# Shaping a minibinder against peptidoglycan-associated lipoprotein

Peptidoglycan-associated lipoprotein is a bacterial protein that helps tether the outer membrane to the cell wall. Our site on it combines a strand, a neighbouring helical face and the loops around them.

Target sequence: MILRKPLLRKLLIPGMLFLGACGCNKSAVVAPTLAPPPPAVIHPSLGDVFFDFDKSELRADAVEQLKTNANWLGENAGRKVIIEGHCDERGTNEYNLALGERRANSAKNYIVNLGVEPVRLKTVSYGEEKPFAEGHNEEAWSQNRRAHFVAE

Starting binder, 69 residues: MDESTTIMVLKDGTELEVLRVDDENNTLIVRDLKDGTIYEYRFSEDGSKHNAELRNLKTGKIIDPYKPV

A model of the two together, with the target as the first chain:
């Protein structure tokens, strides 16, 4: 009689099927038992968007960042944001105040079109008066051409 | 968007609410948030030179907000 035979074959069933399930990983599955993932990993932040010289049109990279910003606003109901328009130093102060206004509004309008209520978005223009980078070169100027997002 | 009210902040801290934009004439109508005064704000077409002017729409008095005090 010796027949015991183990059924354990290997459970390799991958054991567990781990494999089998892996496909779906349930994605969510693990999340419930783990500490909440740090927002920073997949947590969208309020990022700035940048413009080409003398433009207030949204570049493709700006559009992608604005989608992330809109998502942040959706996950943080009730929070408000200030969108600051900034320019590089080239041109007169008054021209750049108006250009900053257009930049801030371009960003706001896009986010509103994604479904965020306008009252959550305040726009401000500083023109060239608050540079982010100092210098008289494209490296600094490209950093100063932005719509800057500030959470309230 | 009907509420495009942007605040322009000058170097001296003056805050101007943009009420209307007229790109064809390079002007804005703005309100000083401190006292409610309404101005016409004029700027150059290409930003290459110019005097900025705030013209008080009630009195016609012209102020240069660009000029340091």
């Amino acid at each position: 009689m010796i027949l015991r035979k183990p059924l354990l074959r290997k459970l390799l069933i991958p054991g567990m099927l781990f494999l089998g399930a892996c496909g779906c990983n349930k994605s969510a599955v693990v999340a419930p038992t783990l500490a909440p993932p740090p927002p920073a990993v997949i947590h969208p932040s309020l990022g700035d968007v940048f413009f080409d010289f003398d433009k207030s049109e949204l570049r493709a990279d700006a559009v992608e960042q604005l989608k992330t910003n809109a998502n942040w606003l959706g996950e943080n109901a009730g929070r408000k944001v200030i969108i600051e328009g900034h320019c590089d130093e080239r041109g007169t102060n008054e021209y750049n105040l108006a250009l900053g206004e257009r930049r801030a509004n371009s960003a706001k309008n896009y986010i509103v079109n994604l479904g965020v209520e306008p009252v959550r978005l305040k726009t401000v223009s500083y023109g060239e008066e608050k540079p982010f980078a100092e210098g008289h070169n494209e490296e600094a100027w490209s950093q100063n051409r932005r719509a800057h997002f500030v959470a309230e | 968007m009907d509420e495009s009210t942007t605040i322009m902040v000058l170097k001296d801290g003056t805050e101007l609410e943009v009420l209307r934009v007229d790109d064809e004439n390079n002007t804005l109508i703005v309100r000083d948030l401190k006292d409610g005064t309404i101005y016409e704000y004029r700027f150059s077409e290409d930003g290459s030179k110019h005097n900025a002017e705030l013209r008080n729409l009630k009195t016609g008095k012209i102020i240069d907000p660009y000029k340091p005090v």

Nobody has measured binding here; every structure and outcome is a computed prediction.

At the start, the backbone of binder Ile7 and Val9 pairs with the target strand at Thr123 and Ser125. Binder Met8, Tyr41 and Phe43 lie against the target helix carrying Glu94, Tyr95, Leu97 and Ala98, while binder Asp23 forms a salt bridge with target Arg102.

Each step makes swaps in the template, the best binder so far, and they carry forward only if they improve on it. Target residues are always labelled as such; all others are the binder's.

## The first strand and the loops

Q: How should Ser4Asn + Leu10Tyr + Asp46Lys rank against the template?

A: Below it, by prediction. Tyr10 gains a hydrogen bond to target Glu94, but the binder shifts, Phe43 leaves that glutamate, and Gly47 loses its backbone bond to target Thr92. The losses may outweigh the gains.

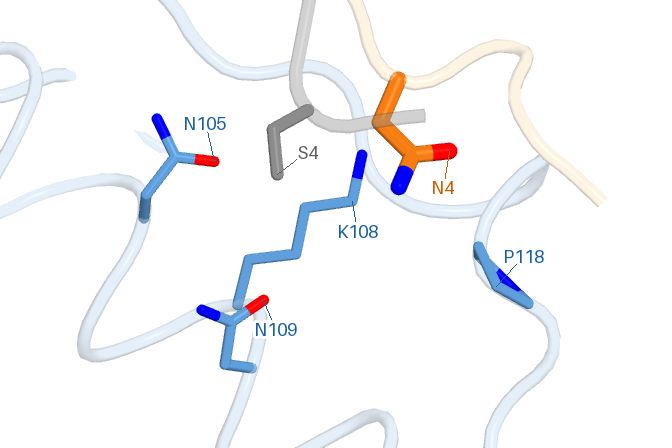
Ser4Asn near target Lys108 and Pro118, with the old side chain gray, the new one orange and target residues blue. Only one of the repeated predictions is pictured each time, with dashes for its possible hydrogen bonds; the text counts only contacts that most of the models share.

Q: If the template acquires Leu10Tyr + Asp23Tyr + Asp46Lys, which way does binding move?

A: Downward, in the model. Lys46 forms a salt bridge with target Asp54, but Tyr23 gives up the one with target Arg102, hydrogen-bonding to target Glu101 instead. With the Gly47 bond also gone, this looks like a poor trade.

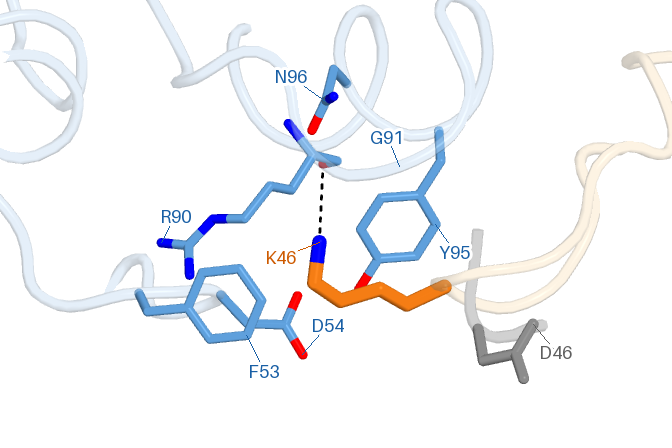
Asp46Lys with target Phe53, Asp54, Arg90 and Tyr95.

Q: What follows for target engagement from Ser4Asn + Leu10Tyr alone?

A: Much weaker predicted engagement. In the template, Ser4 has no steady partner and Leu10 rests on target Leu97. The variant cannot be placed reliably, so no new contacts explain the drop.

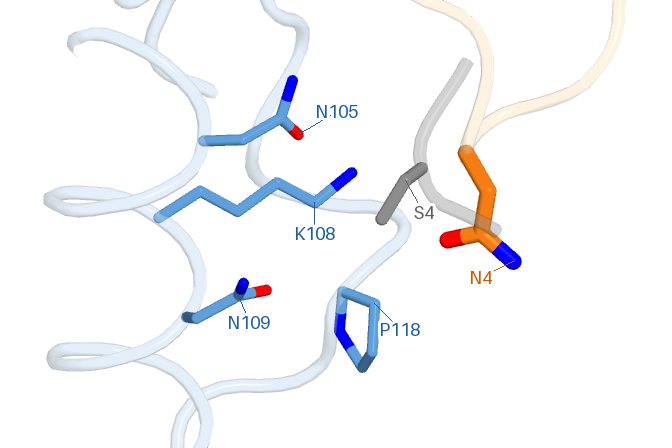
Ser4Asn near target Asn105, Lys108 and Pro118.

## The loops facing the helix

Q: What does Thr5Val + Glu45Tyr + Lys49Glu + Ala52Val do to binding?

A: It is predicted to impair binding severely, leaving no dependable arrangement. Of the original four, only Ala52 sits firmly on the target, at its Glu94. A branched valine may crowd that spot, though this step cannot isolate it.

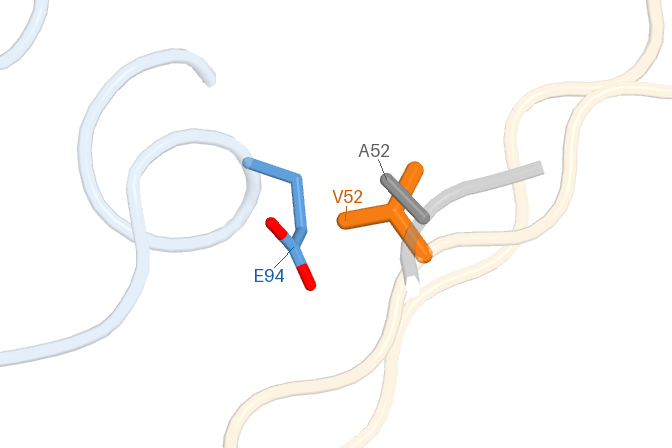
Ala52Val beside target Glu94, with the variant laid onto the template's pose.

Q: Where does Asp46Gly + Ala52Val + Tyr66Ile stand relative to the template?

A: Far below in predicted binding, with its position uncertain. Val52 is again a suspect, but the step also removes the Tyr66 ring from target Asn93 and adds a flexible glycine.

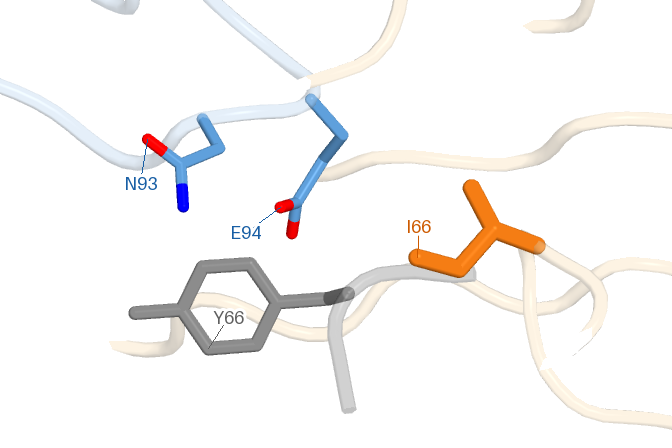
Tyr66Ile overlaid on the template's pose, near target Asn93 and Glu94.

Q: Suppose the template takes on Glu3Pro + Glu45Arg. Where does binding go?

A: Down, the prediction says. Position 3 has no steady contact either way, and Arg45 lies against target Tyr95, which Glu45 only grazes. The contacts do not explain the decline.

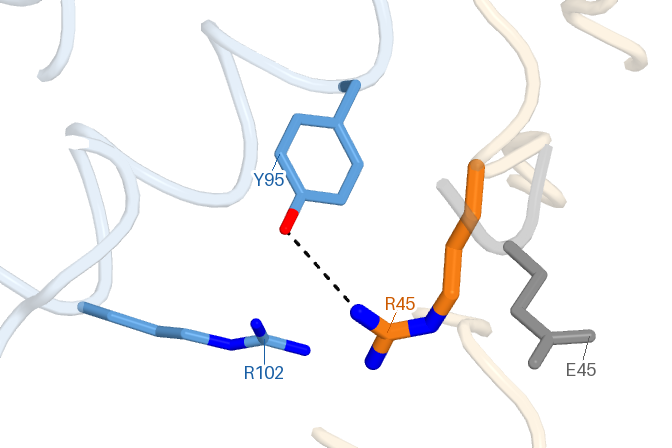
Glu45Arg with target Tyr95 and Arg102.

## Where strand and helix meet

Q: What should we expect for engagement from Met8Leu + Phe43Tyr + Glu45Pro?

A: Stronger predicted engagement, and this becomes the template. Leu8 meets target Glu101, where Met8 meets target Leu97. Tyr43 keeps an aromatic ring against target Glu94, Tyr95 and Ala98. Pro45 hardly reaches the target but may stiffen its loop. No single swap can claim the gain.

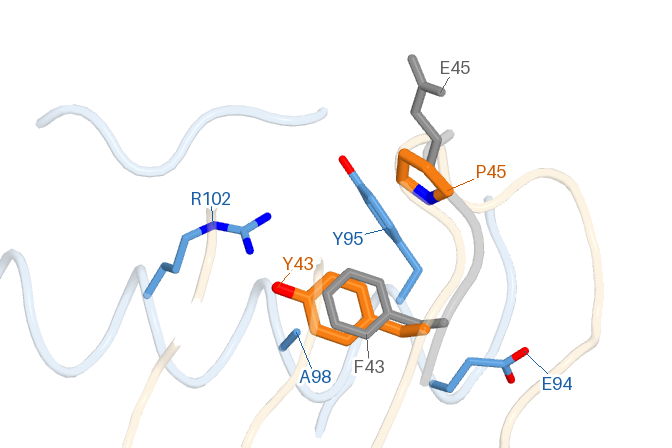
Phe43Tyr + Glu45Pro with target Glu94, Tyr95 and Ala98.

Q: How does Ser4Tyr + Val9Trp + Tyr41Met + Pro45Trp affect binding?

A: It impairs modelled binding. Both tryptophans cover more surface, Trp9 reaching target Glu129 and Lys130. Yet hydrogen bonds disappear: Ser4 to target Lys108, Gly47 to target Thr92, and His50 and Asn51 to target Glu94. Added bulk apparently fails to repay them.

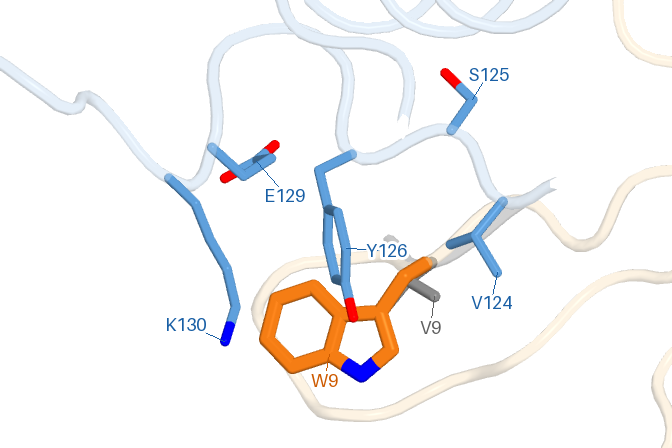
Val9Trp with target Tyr126, Glu129 and Lys130.

Q: How does Lys11Gly + Asp46Ser + Tyr66Arg compare with the template?

A: It is predicted to rank lower. Arg66 gains a salt bridge with target Glu94, but His50 and Asn51 lose their bonds to that residue, and Gly11 has no side chain to lay against target Glu129. One new charge pair seems insufficient compensation.

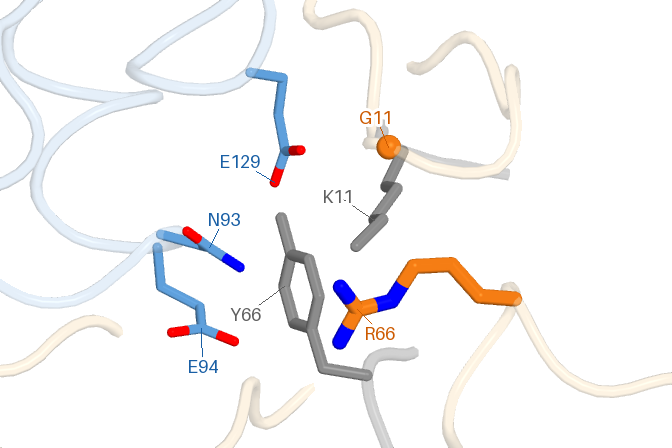
Tyr66Arg + Lys11Gly near target Asn93, Glu94 and Glu129, with the old binder laid onto the new pose.

Q: Which direction would binding take with Thr6Asn + Leu8Ser + Pro45Leu?

A: Steeply downward in the model, which finds no convincing placement. Thr6 normally hydrogen-bonds to target Asn105 and Thr123, and joins Leu8 against target Glu101. Altering both plausibly loosens the segment that spans the target's strand and helix.

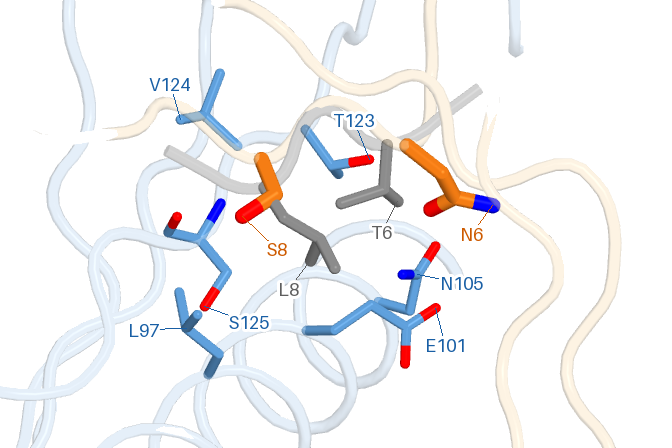
Thr6Asn + Leu8Ser overlaid on the template's pose, with target Glu101, Asn105 and Thr123.

Q: What is the consequence of Ser4Asn + Leu10Tyr on the present template?

A: Stronger computed engagement, so both swaps carry forward. Where Ser4 bonds only to target Lys108, Asn4 holds that residue through its backbone and also bonds to the backbone of target Val119 and Leu121, a job well suited to an amide. Tyr10 stays on target Leu97, and Lys11 and Tyr66 gain hydrogen bonds to target Glu129. The same pair fares very badly on the starting binder, so its value depends on the background, here Leu8, Tyr43 and Pro45.

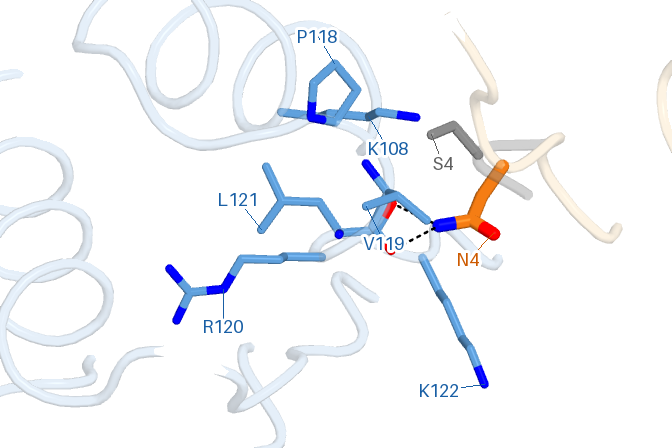
Ser4Asn with target Lys108, Val119 and Leu121.

## The polar contacts around the rim

Q: What effect does Tyr10His + Lys11Tyr + Asp23Tyr + Asn51Arg have on binding?

A: It greatly impairs predicted binding. Positions 10 and 11 keep their partners, but the salt bridge to target Arg102 goes, as do the bonds from positions 50 and 51 to target Glu94. These polar losses are the likelier cause.

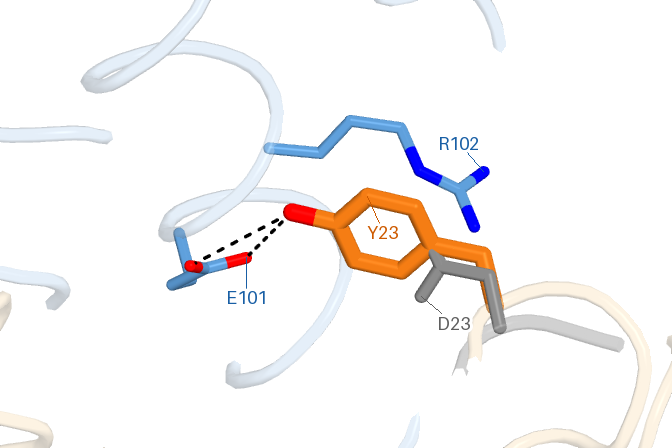
Asp23Tyr with target Glu101 and Arg102.

Q: Where would you rank Asn4Glu + Tyr43Met + Lys49His?

A: Far below the template, by prediction, with no trustworthy complex to inspect. Glutamate's side chain cannot donate the hydrogen bonds that Asn4 can offer the target backbone, and methionine lacks the ring that Tyr43 sets on the helix. Either could matter.

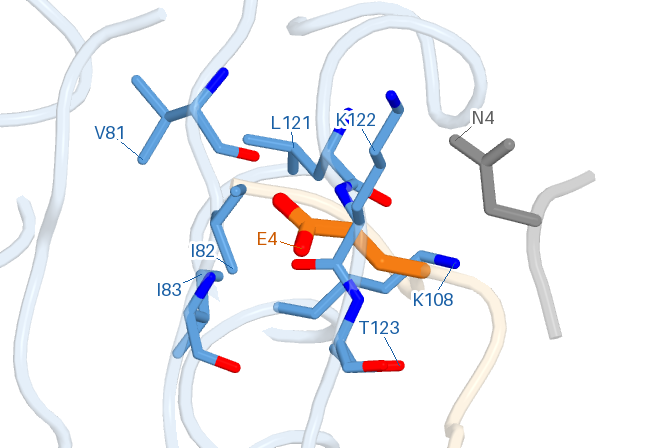
Asn4Glu overlaid on the template's pose, near target Lys108, Leu121 and Lys122.

Q: If we introduce Asp2Glu + His50Gly + Tyr66Leu, how does binding move?

A: Downward, as computed. Gly50 cannot keep histidine's bond to target Glu94, and the Asn51 bond goes too. Leu66 loses tyrosine's contacts with target Asn93 and Glu129. Glu2 merely brushes the target, probably offering little in return.

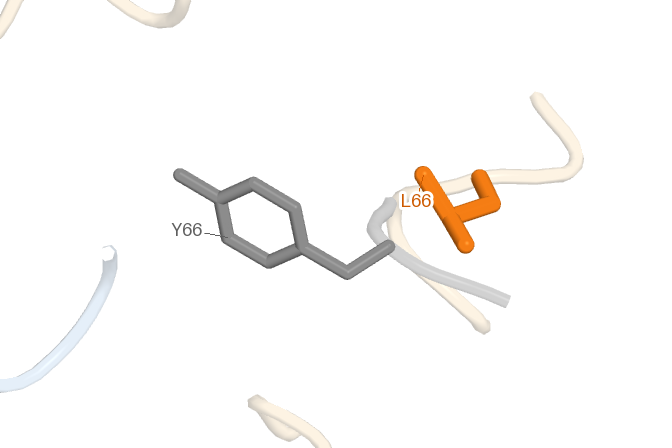
Tyr66Leu, with the old binder laid onto the new pose and no target residue close enough to draw.

Q: What happens to engagement with Asn4Asp + Tyr43Arg + Lys49Tyr + His50Ile?

A: It is expected to weaken sharply, and the binder's placement is unresolved. The Asn4 amide and Tyr43 ring again disappear together, now along with the His50 side chain that bonds to target Glu94, so we cannot apportion the blame.

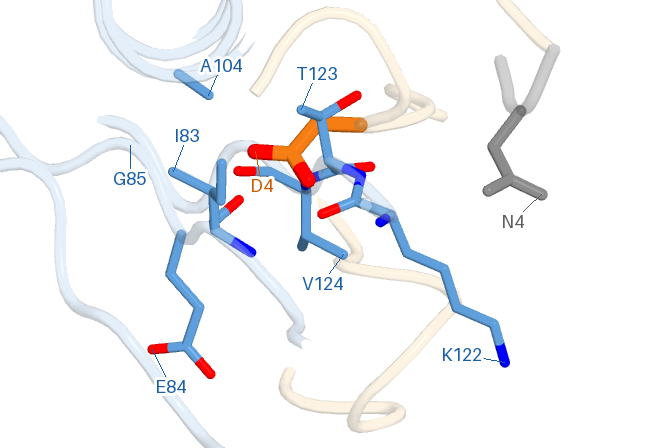
Asn4Asp overlaid on the template's pose, near target Lys122, Thr123 and Val124.

## The surface over the helix

Q: What does Thr5Lys + Tyr10Gln + Val18Ile do to binding?

A: It badly impairs modelled binding, and no clear docking emerges. Thr5 and Val18 only skim the target, so suspicion falls on position 10, where polar glutamine may cover target Leu97 less well than a ring or a leucine.

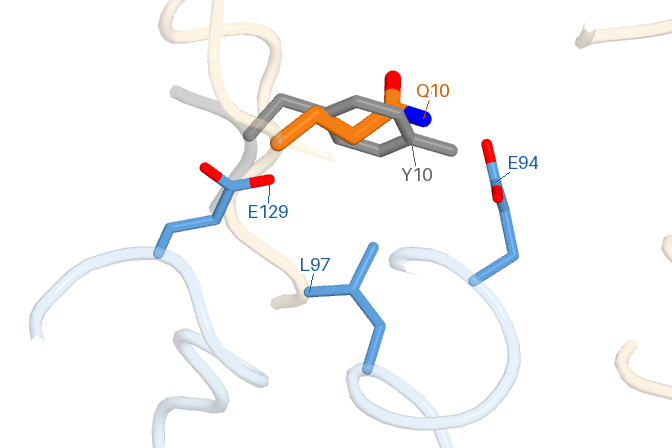
Tyr10Gln with target Glu94, Leu97 and Glu129.

Q: How should Asp2His + Leu8Val + Lys49Phe + Tyr66Gly be ranked?

A: Far beneath the template in the prediction, with no reliable contacts to read. Valine may be too short to span target Leu97 and Glu101 as Leu8 now does, and glycine cannot replace the reach of Tyr66.

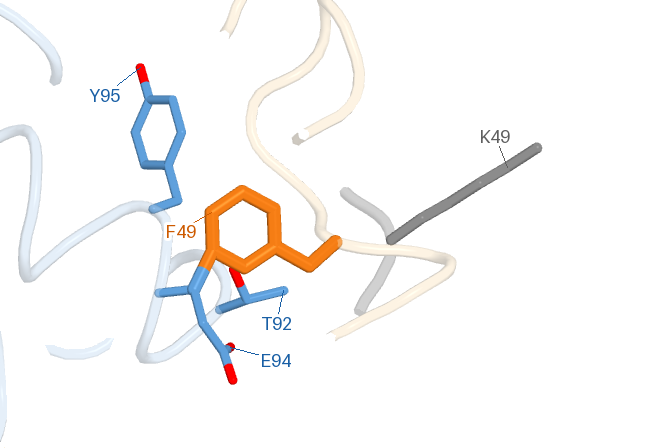
Lys49Phe with target Thr92, Glu94 and Tyr95.

Q: Imagine the template with Arg42Leu + His50Tyr. Which way does binding go?

A: A long way down, in the model. Leu42 makes no steady contact, and positions 50, 51 and 52 all lose hydrogen bonds to target Glu94. Even the Asp23 salt bridge to target Arg102 breaks, suggesting a disturbance that spreads beyond the swaps.

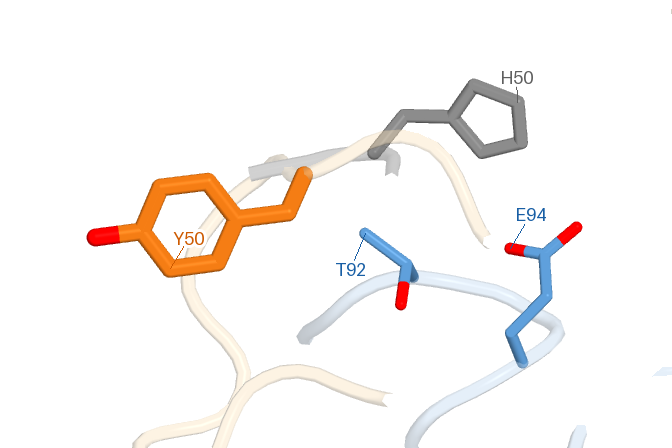
His50Tyr with target Thr92 and Glu94.

Q: What do you predict for engagement with Tyr41Leu + Ser44Pro + Asp46Lys + Leu54Phe?

A: Much stronger computed engagement, making this the template. Ser44 and Asp46 scarcely reach target Tyr95; now Pro44 rests on target Thr92, while Lys46 lies along that tyrosine and forms a salt bridge with target Asp54. Leu41 stays against target Glu94, joined by Phe54 and by a hydrogen bond from Tyr10, and Leu28 meets target Ala98. Together these seem to outweigh the lost Gly47 and His50 bonds. Lys46 also appears in two losing steps, once with the same salt bridge, so the credit belongs to the combination.

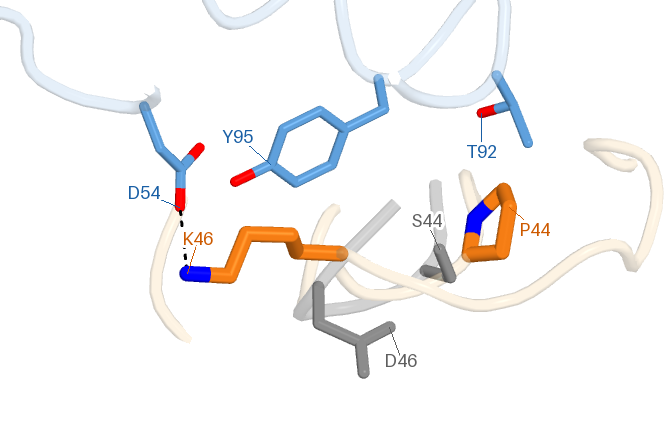
Asp46Lys + Ser44Pro with target Asp54, Thr92 and Tyr95.

## The whole interface

This last template is the best design overall, predicted to bind far better than the start. It carries Ser4Asn + Met8Leu + Leu10Tyr + Tyr41Leu + Phe43Tyr + Ser44Pro + Glu45Pro + Asp46Lys + Leu54Phe.

Final sequence: MDENTTILVYKDGTELEVLRVDDENNTLIVRDLKDGTIYELRYPPKGSKHNAEFRNLKTGKIIDPYKPV

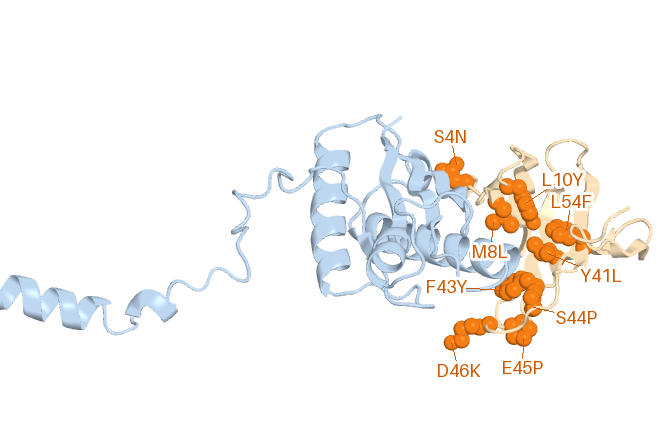
The final complex, with the target pale blue, the binder pale orange and side chains that differ from the start as orange spheres.

Along the target's strand, the predictions favor backbone pairing through binder Ile7 and Val9, preceded by small hydrogen-bonding side chains at Asn4 and Thr6. Over the helix, they favor hydrophobic and aromatic cover: Leu8 and Tyr10 on target Leu97, Tyr43 on target Tyr95 and Ala98, and Leu41, Ala52 and Phe54 around target Glu94, which takes hydrogen bonds from Tyr10 and Tyr66. At the edges, they favor complementary charges, Asp23 for target Arg102 and Lys46 for target Asp54, with prolines at 44 and 45.

They disfavor combinations that put an acid at 4, shorten 8, remove the charge at 23, enlarge 52 or take the ring from 43 or 66, though none of these is tested alone. Extra bulk is no guarantee of predicted gain, and a pair of swaps rejected on one template can be favored on another.